User: The target is a phycobilisome polypeptide from an unclassified Synechococcus.

Target sequence: MQSKEIQKLCEQAQVCGLQHNHHIPEELRKRINIADTSKQQLCPDDVNQICRWSGTDPSAIAALQEAAEHLVNQTKTQLIKNHPELILPGGGLHPEQRAEACWRDCWNFLRVCIYAVASSCPHCTDDEGMKAVRALYAFMAVPMHGMNLALETLEELCKTRLDATSNRKEAECAQQAFQHMREQLNQTSMNSC

Starting antibody Fv, numbered sequentially along each chain: VH: EVQLLESGGGLVQPGGSLRLSCAASGFFIFNIPMNWVRQAPGKGLEWVSSIAAFGDITYYADSVKGRFTISRDNSKNTLYLQMNSLRAEDTAVYYCAGDPSLEFADVWGQGTTVTVSS VL: DIQMTQSPSSLSASVGDRVTITCRSSQRVEKYLNWYQQKPGKAPKLLIFVAIVLQSGVPSRFRGSGSETDFTLTISGLQPEDSATYYCQQDVTSPLTFGGGTKVEIK

Advisor: All the structures and binding effects discussed here are computed predictions, and none is measured.

User: What does VL Y32H/L54D do?

Advisor: It comes out level in the prediction, so the starting design remains the template. VL Tyr32 in CDR-L1 rests against the target's Pro95 and Gln97, whereas histidine only grazes Arg98. In CDR-L2, VL Asp54 keeps the hydrogen bonds that leucine makes to the target's Ser3 and Gln7. These use the binder's backbone, which may explain why the swap is tolerated.

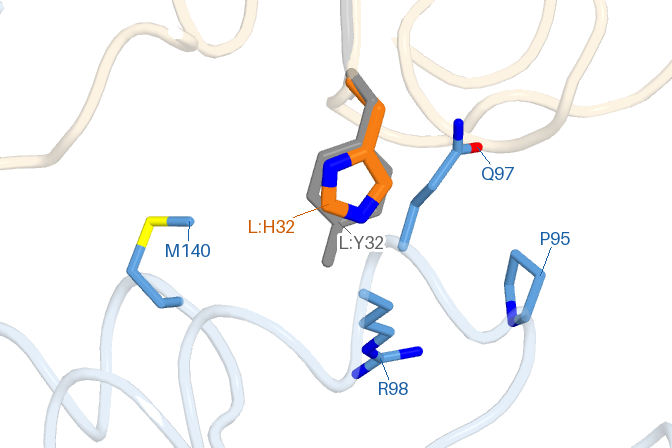
VL Y32H near target Pro95, Gln97, Arg98 and Met140, with the old side chain gray, the new one orange and target residues blue. Here and below, any dashes link polar atoms that lie close in one sampled model; a bond that most other predictions lack is treated as absent in the text.

User: What about VH F54V?

Advisor: This mutant is predicted to bind far more weakly and is set aside. VH Phe54 in CDR-H2 lies against the target's Glu69, Val72 and Trp103. With valine, the model finds no reliable placement for the antibody. A short branched side chain probably cannot cover the surface that the ring does.

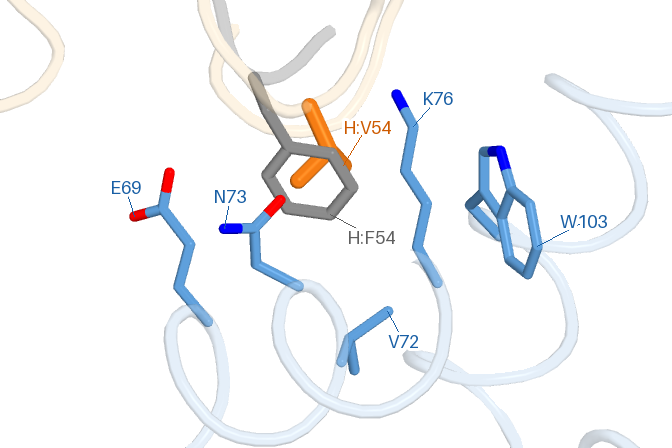
VH F54V laid onto the template's pose, with target Glu69, Val72, Asn73, Lys76 and Trp103.

User: And VH N31T/A52L?

Advisor: The pair comes out ahead in the prediction and becomes the template. In CDR-H1, VH Asn31 only brushes the target's Arg104 and Trp107, while threonine settles against Trp107. In CDR-H2, VH Ala52 hardly reaches the target's Glu100, but leucine lies along Glu96, Gln97 and Glu100, whose carbon stems can accept nonpolar contact.

Nearby, VH Phe28 moves from the target's Gln40 to Trp107, and the target's Lys76 trades a salt bridge with VH Asp56 for a hydrogen bond to the VH Phe54 backbone. Fuller packing plausibly explains the gain, though neither mutation can be credited alone.

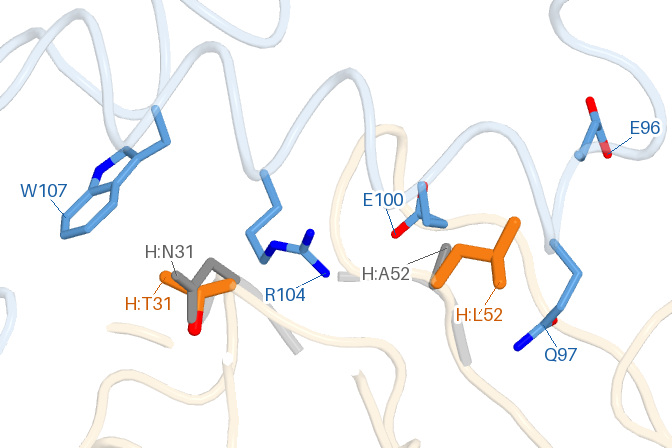
VH N31T/A52L with target Glu96, Gln97, Glu100, Arg104 and Trp107.

User: How does VL L54Y fare?

Advisor: It falls far behind in the prediction, and leucine stays. Tyrosine leans on the target's Ser3, but the backbone hydrogen bonds to Ser3 and Gln7 disappear. Since aspartate preserves them, the likely trouble is a bulky ring holding the loop away from that helix.

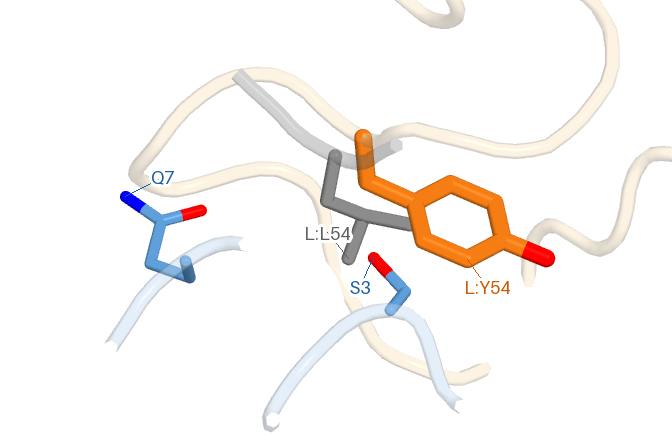
VL L54Y beside target Ser3 and Gln7.

User: What happens with VH L52P and VL S94D together?

Advisor: Predicted binding is about the same, and the template is unchanged. VH Pro52 gives up leucine's packing and just skims the target's Lys76 and Glu100. In CDR-L3, VL Ser94 has little contact with the target's Gln97, while aspartate makes a backbone hydrogen bond to Glu96, at the price of bringing like charges together. That glutamate also gains a hydrogen bond from VL Thr93 and loses one from VH Tyr59. The gains and losses may cancel.

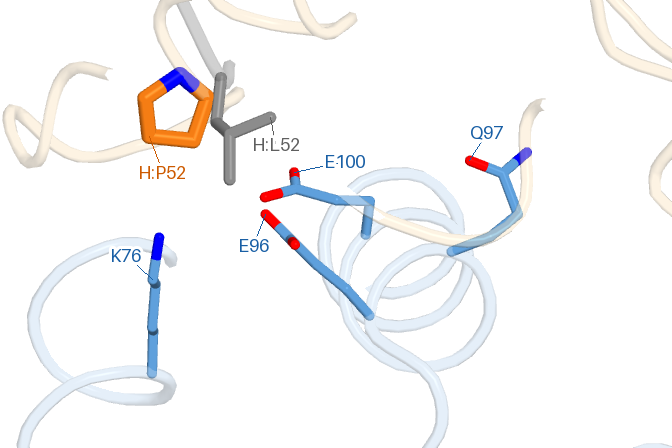
VH L52P with target Lys76, Glu96, Gln97 and Glu100.

User: What does VH A53S change?

Advisor: The mutant is predicted to bind more tightly, so serine joins the template. VH Ala53 in CDR-H2 already hydrogen-bonds to the target's Glu100 through its backbone. Serine keeps that bond and adds one from its hydroxyl, a compact donor well suited to a carboxylate, which probably accounts for the gain.

Around it, VH Phe54 exchanges its backbone bond to the target's Lys76 for packing, VH Asp56 regains its salt bridge to that lysine, and VL Tyr32 reaches the target's Met140.

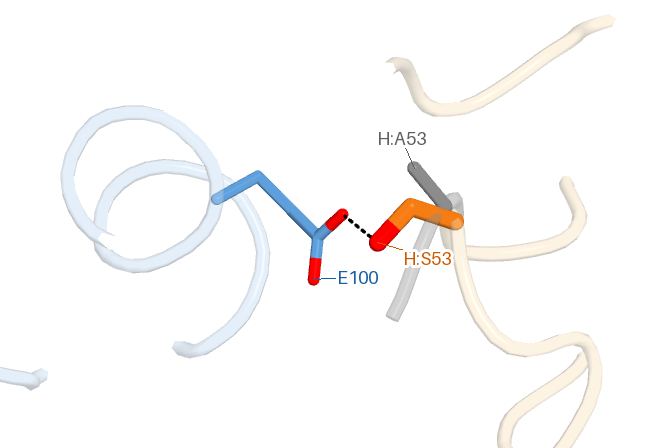
VH A53S beside target Glu100.

User: How about VH F28M with VL Y32L?

Advisor: They come out behind in the prediction and are not kept. In this template, VH Phe28 in CDR-H1 only grazes the target's Gln40, and methionine makes similarly faint contact with Gln41 and Trp107. VL Tyr32 sits against the target's Arg98 and Met140, which leucine scarcely reaches. Backbone hydrogen bonds from VL Leu54 to the target's Gln7 and from VL Asp91 to its Arg98 also vanish. The contacts point toward the lost tyrosine, but the mutations are not separated.

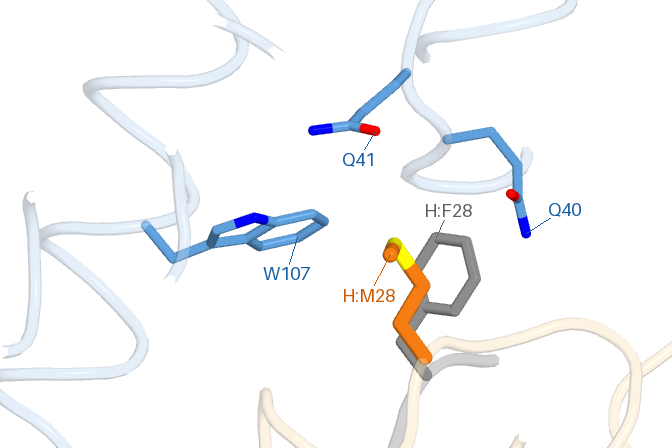
VH F28M with target Gln40, Gln41 and Trp107.

User: And VH S101H with VL L96M?

Advisor: This combination is predicted to bind more weakly, so the template holds. In CDR-H3, VH Ser101 lightly touches the target's Arg98 and Arg104, and histidine packs against Arg104. In CDR-L3, VL Leu96 rests on the target's Gln97, but methionine finds no lasting contact. That loss may outweigh the new packing, or histidine may fit poorly beside arginine.

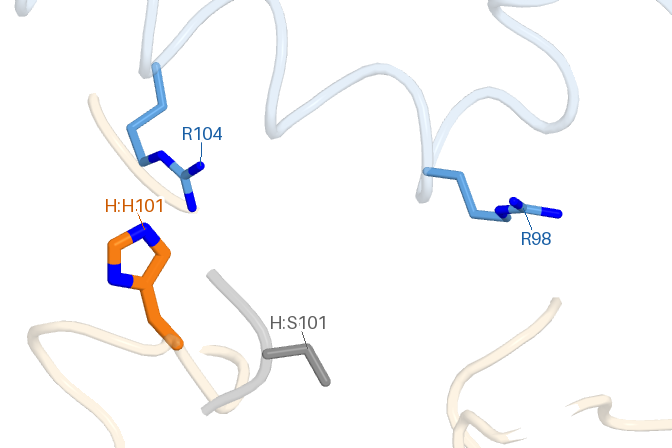
VH S101H near target Arg98 and Arg104.

User: What is the effect of VH T31D/F54S?

Advisor: The prediction puts it far behind, and both mutations are dropped. VH Asp31 loses threonine's packing on the target's Trp107. VH Phe54 spans the target's Glu69, Val72, Asn73, Lys76 and Trp103, while serine merely brushes Asn73 and Lys76. VL Glu30 gains a salt bridge to the target's Arg98, but VL Asp91 and Leu96 lose contacts. Replacing nonpolar surface with small polar groups probably leaves both tryptophans poorly covered.

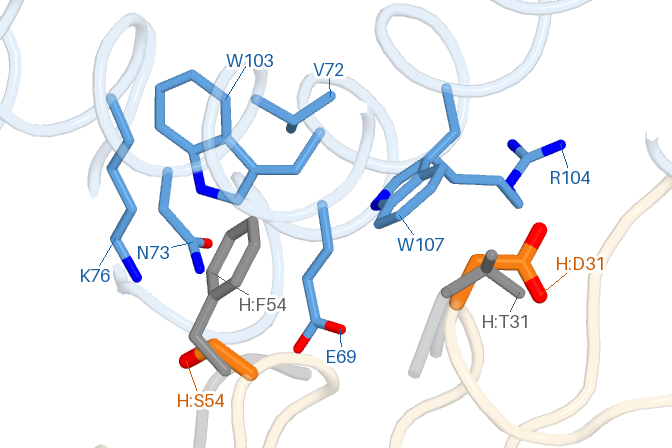
VH T31D/F54S with target Glu69, Val72, Asn73, Lys76, Trp103, Arg104 and Trp107.

User: Where does VL Y32E/S94Y land?

Advisor: Behind the template in the prediction, so it is not adopted. Glutamate might seem a natural partner for the target's Arg98, yet VL Glu32 makes no stable contact, and tyrosine's packing on Arg98 and Met140 is gone. VL Ser94 here hydrogen-bonds to the target's Gln97, which VL Tyr94 only skims, and VL Leu96 loses its packing there too. Either mutation could be responsible.

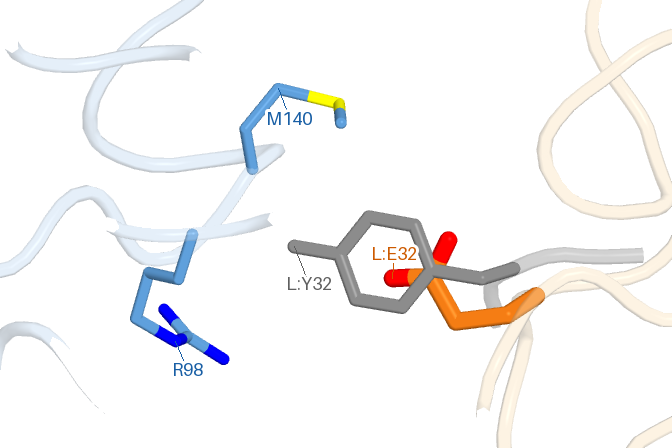
VL Y32E with target Arg98 and Met140.

User: What about VL V53N/Q55G?

Advisor: It is predicted to bind much more weakly, with no dependable binding arrangement, and is discarded. In the template's CDR-L2, VL Val53 nestles against the target's Ile6 and Phe139, while VL Gln55 hardly meets its Gln7. Polar asparagine is probably a poor match for that hydrophobic patch, and glycine may also loosen the loop.

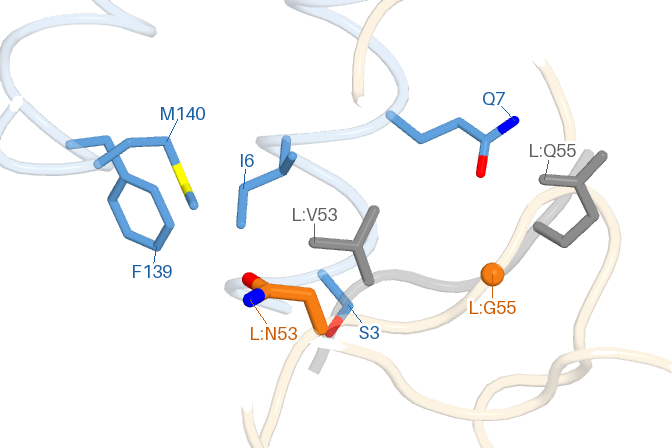
VL V53N/Q55G with target Ser3, Ile6, Gln7, Phe139 and Met140.

User: And VH F54V combined with VL V53I?

Advisor: This mutant comes out far behind in the prediction, leaving the template as it is. VL Ile53 keeps valine's contacts with the target's Ile6 and Phe139. VH Val54 touches the target's Val72, Asn73 and Trp103 but misses Glu69 and Lys76. The VH Asp56 salt bridge goes, as does some packing by VL Tyr32 and Val50. F54V is the likelier cause, given its large predicted cost alone.

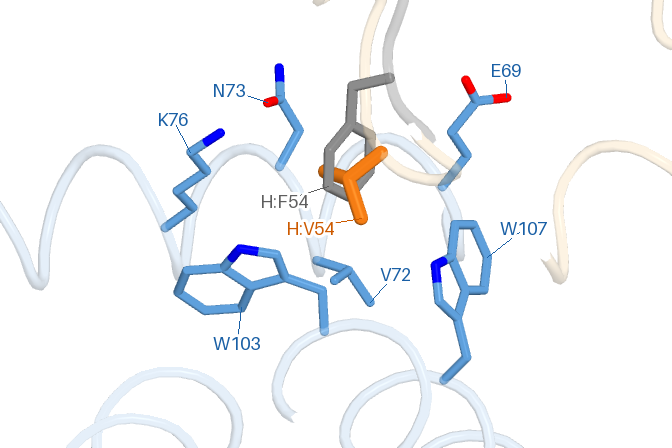
VH F54V with target Glu69, Val72, Asn73, Lys76, Trp103 and Trp107.

User: How does VH D99T/S101T do?

Advisor: Tighter binding is predicted, and this CDR-H3 pair enters the template. VH Asp99 has a hydrogen bond to the target's Gln97 and a salt bridge to Arg98, whereas threonine only grazes Gln97. VH Thr101, a methyl group larger than serine, packs against the target's Arg104.

CDR-H2 also shifts: the backbones of VH Ser53 and Phe54 bond to the target's Lys76, replacing the VH Asp56 salt bridge and the ring's packing there, and the ring reaches the target's Trp107. A closer overall fit may outweigh the lost charge pairs, but the contacts do not show which mutation helps.

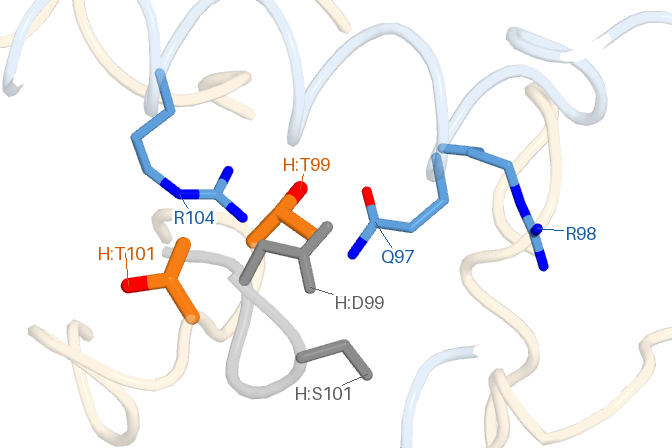
VH D99T/S101T with target Gln97, Arg98 and Arg104.

User: What does VH S53R do?

Advisor: It is predicted to bind far more weakly, so serine stays. Arginine forms a salt bridge with the target's Glu100 but also presses against the like-charged Arg104. Serine's backbone bonds to the target's Lys76 and Glu100 are lost, along with packing by VH Leu52 on its Glu96 and by VH Thr101 on its Arg104. Crowding and repulsion probably cost more than the salt bridge returns.

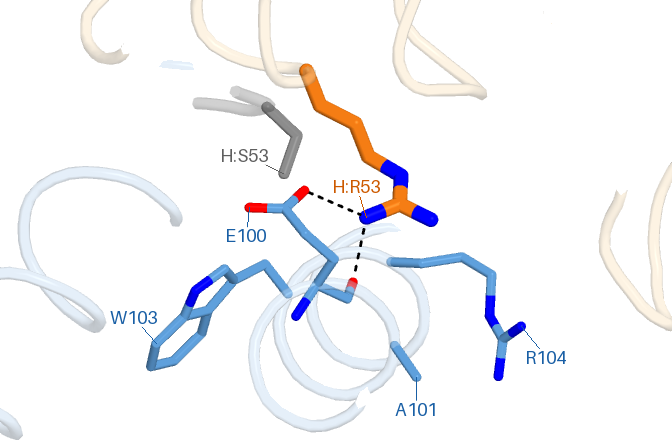
VH S53R with target Glu100, Ala101, Trp103 and Arg104.

User: And VH L52F/F54V?

Advisor: The pair lands far behind in the prediction and is not carried forward. VH Phe52 lies against the target's Glu96 and Glu100, as leucine does. VH Val54 retains the target's Val72 and Trp103 but loses Glu69, Asn73, Trp107 and the backbone bond to Lys76. A new salt bridge from VH Arg72 to the target's Glu69 does not rescue it, and a ring at VH 52 apparently cannot stand in for one at 54.

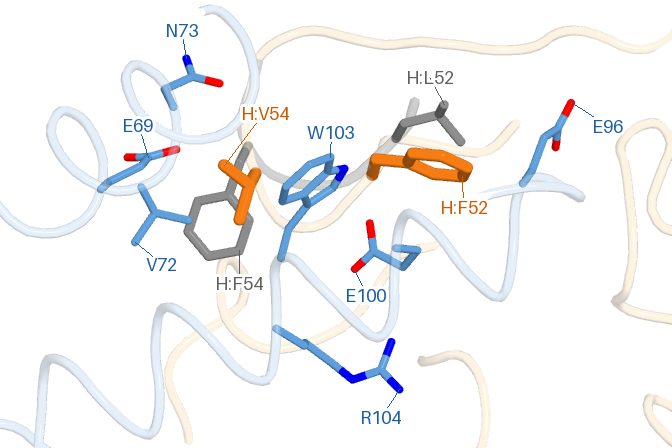
VH L52F/F54V with target Glu69, Val72, Asn73, Glu96, Glu100, Trp103 and Arg104.

User: Which design is best overall, and what does this target want from a binder?

Advisor: The best carries VH N31T/A52L/A53S/D99T/S101T with VL unchanged. It is predicted to bind far more tightly than the start, with a confidently modelled interface.

Final sequence: VH: EVQLLESGGGLVQPGGSLRLSCAASGFFIFTIPMNWVRQAPGKGLEWVSSILSFGDITYYADSVKGRFTISRDNSKNTLYLQMNSLRAEDTAVYYCAGTPTLEFADVWGQGTTVTVSS VL: DIQMTQSPSSLSASVGDRVTITCRSSQRVEKYLNWYQQKPGKAPKLLIFVAIVLQSGVPSRFRGSGSETDFTLTISGLQPEDSATYYCQQDVTSPLTFGGGTKVEIK

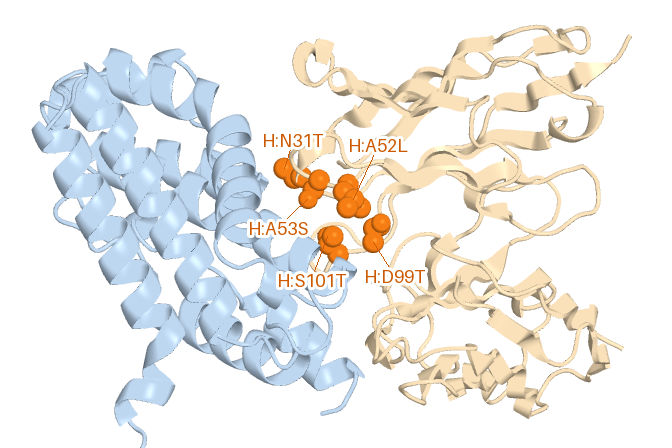
The final complex, with the target pale blue, the binder pale orange and side chains that differ from the start shown as orange spheres.

The predictions favor an aromatic ring at VH Phe54, covering the target's Val72, Trp103 and their neighbors, and a small hydrogen-bond donor at VH 53 for the target's Glu100. They also favor modest added packing, though this evidence comes from paired mutations: VH Thr31 on the target's Trp107, VH Leu52 along its Glu96 and Glu100, and VH Thr101 on its Arg104.

In VL, they favor nonpolar Val53 against the target's Ile6, a ring at position 32 near its Pro95 and Met140, and a residue at 54 that lets the backbone bond to its Ser3 and Gln7.

They argue against shrinking VH Phe54, putting tyrosine at VL 54, or placing arginine at VH 53, beside the target's Arg104. Across these mutants, snug packing and backbone hydrogen bonds are better guides to predicted binding than added salt bridges.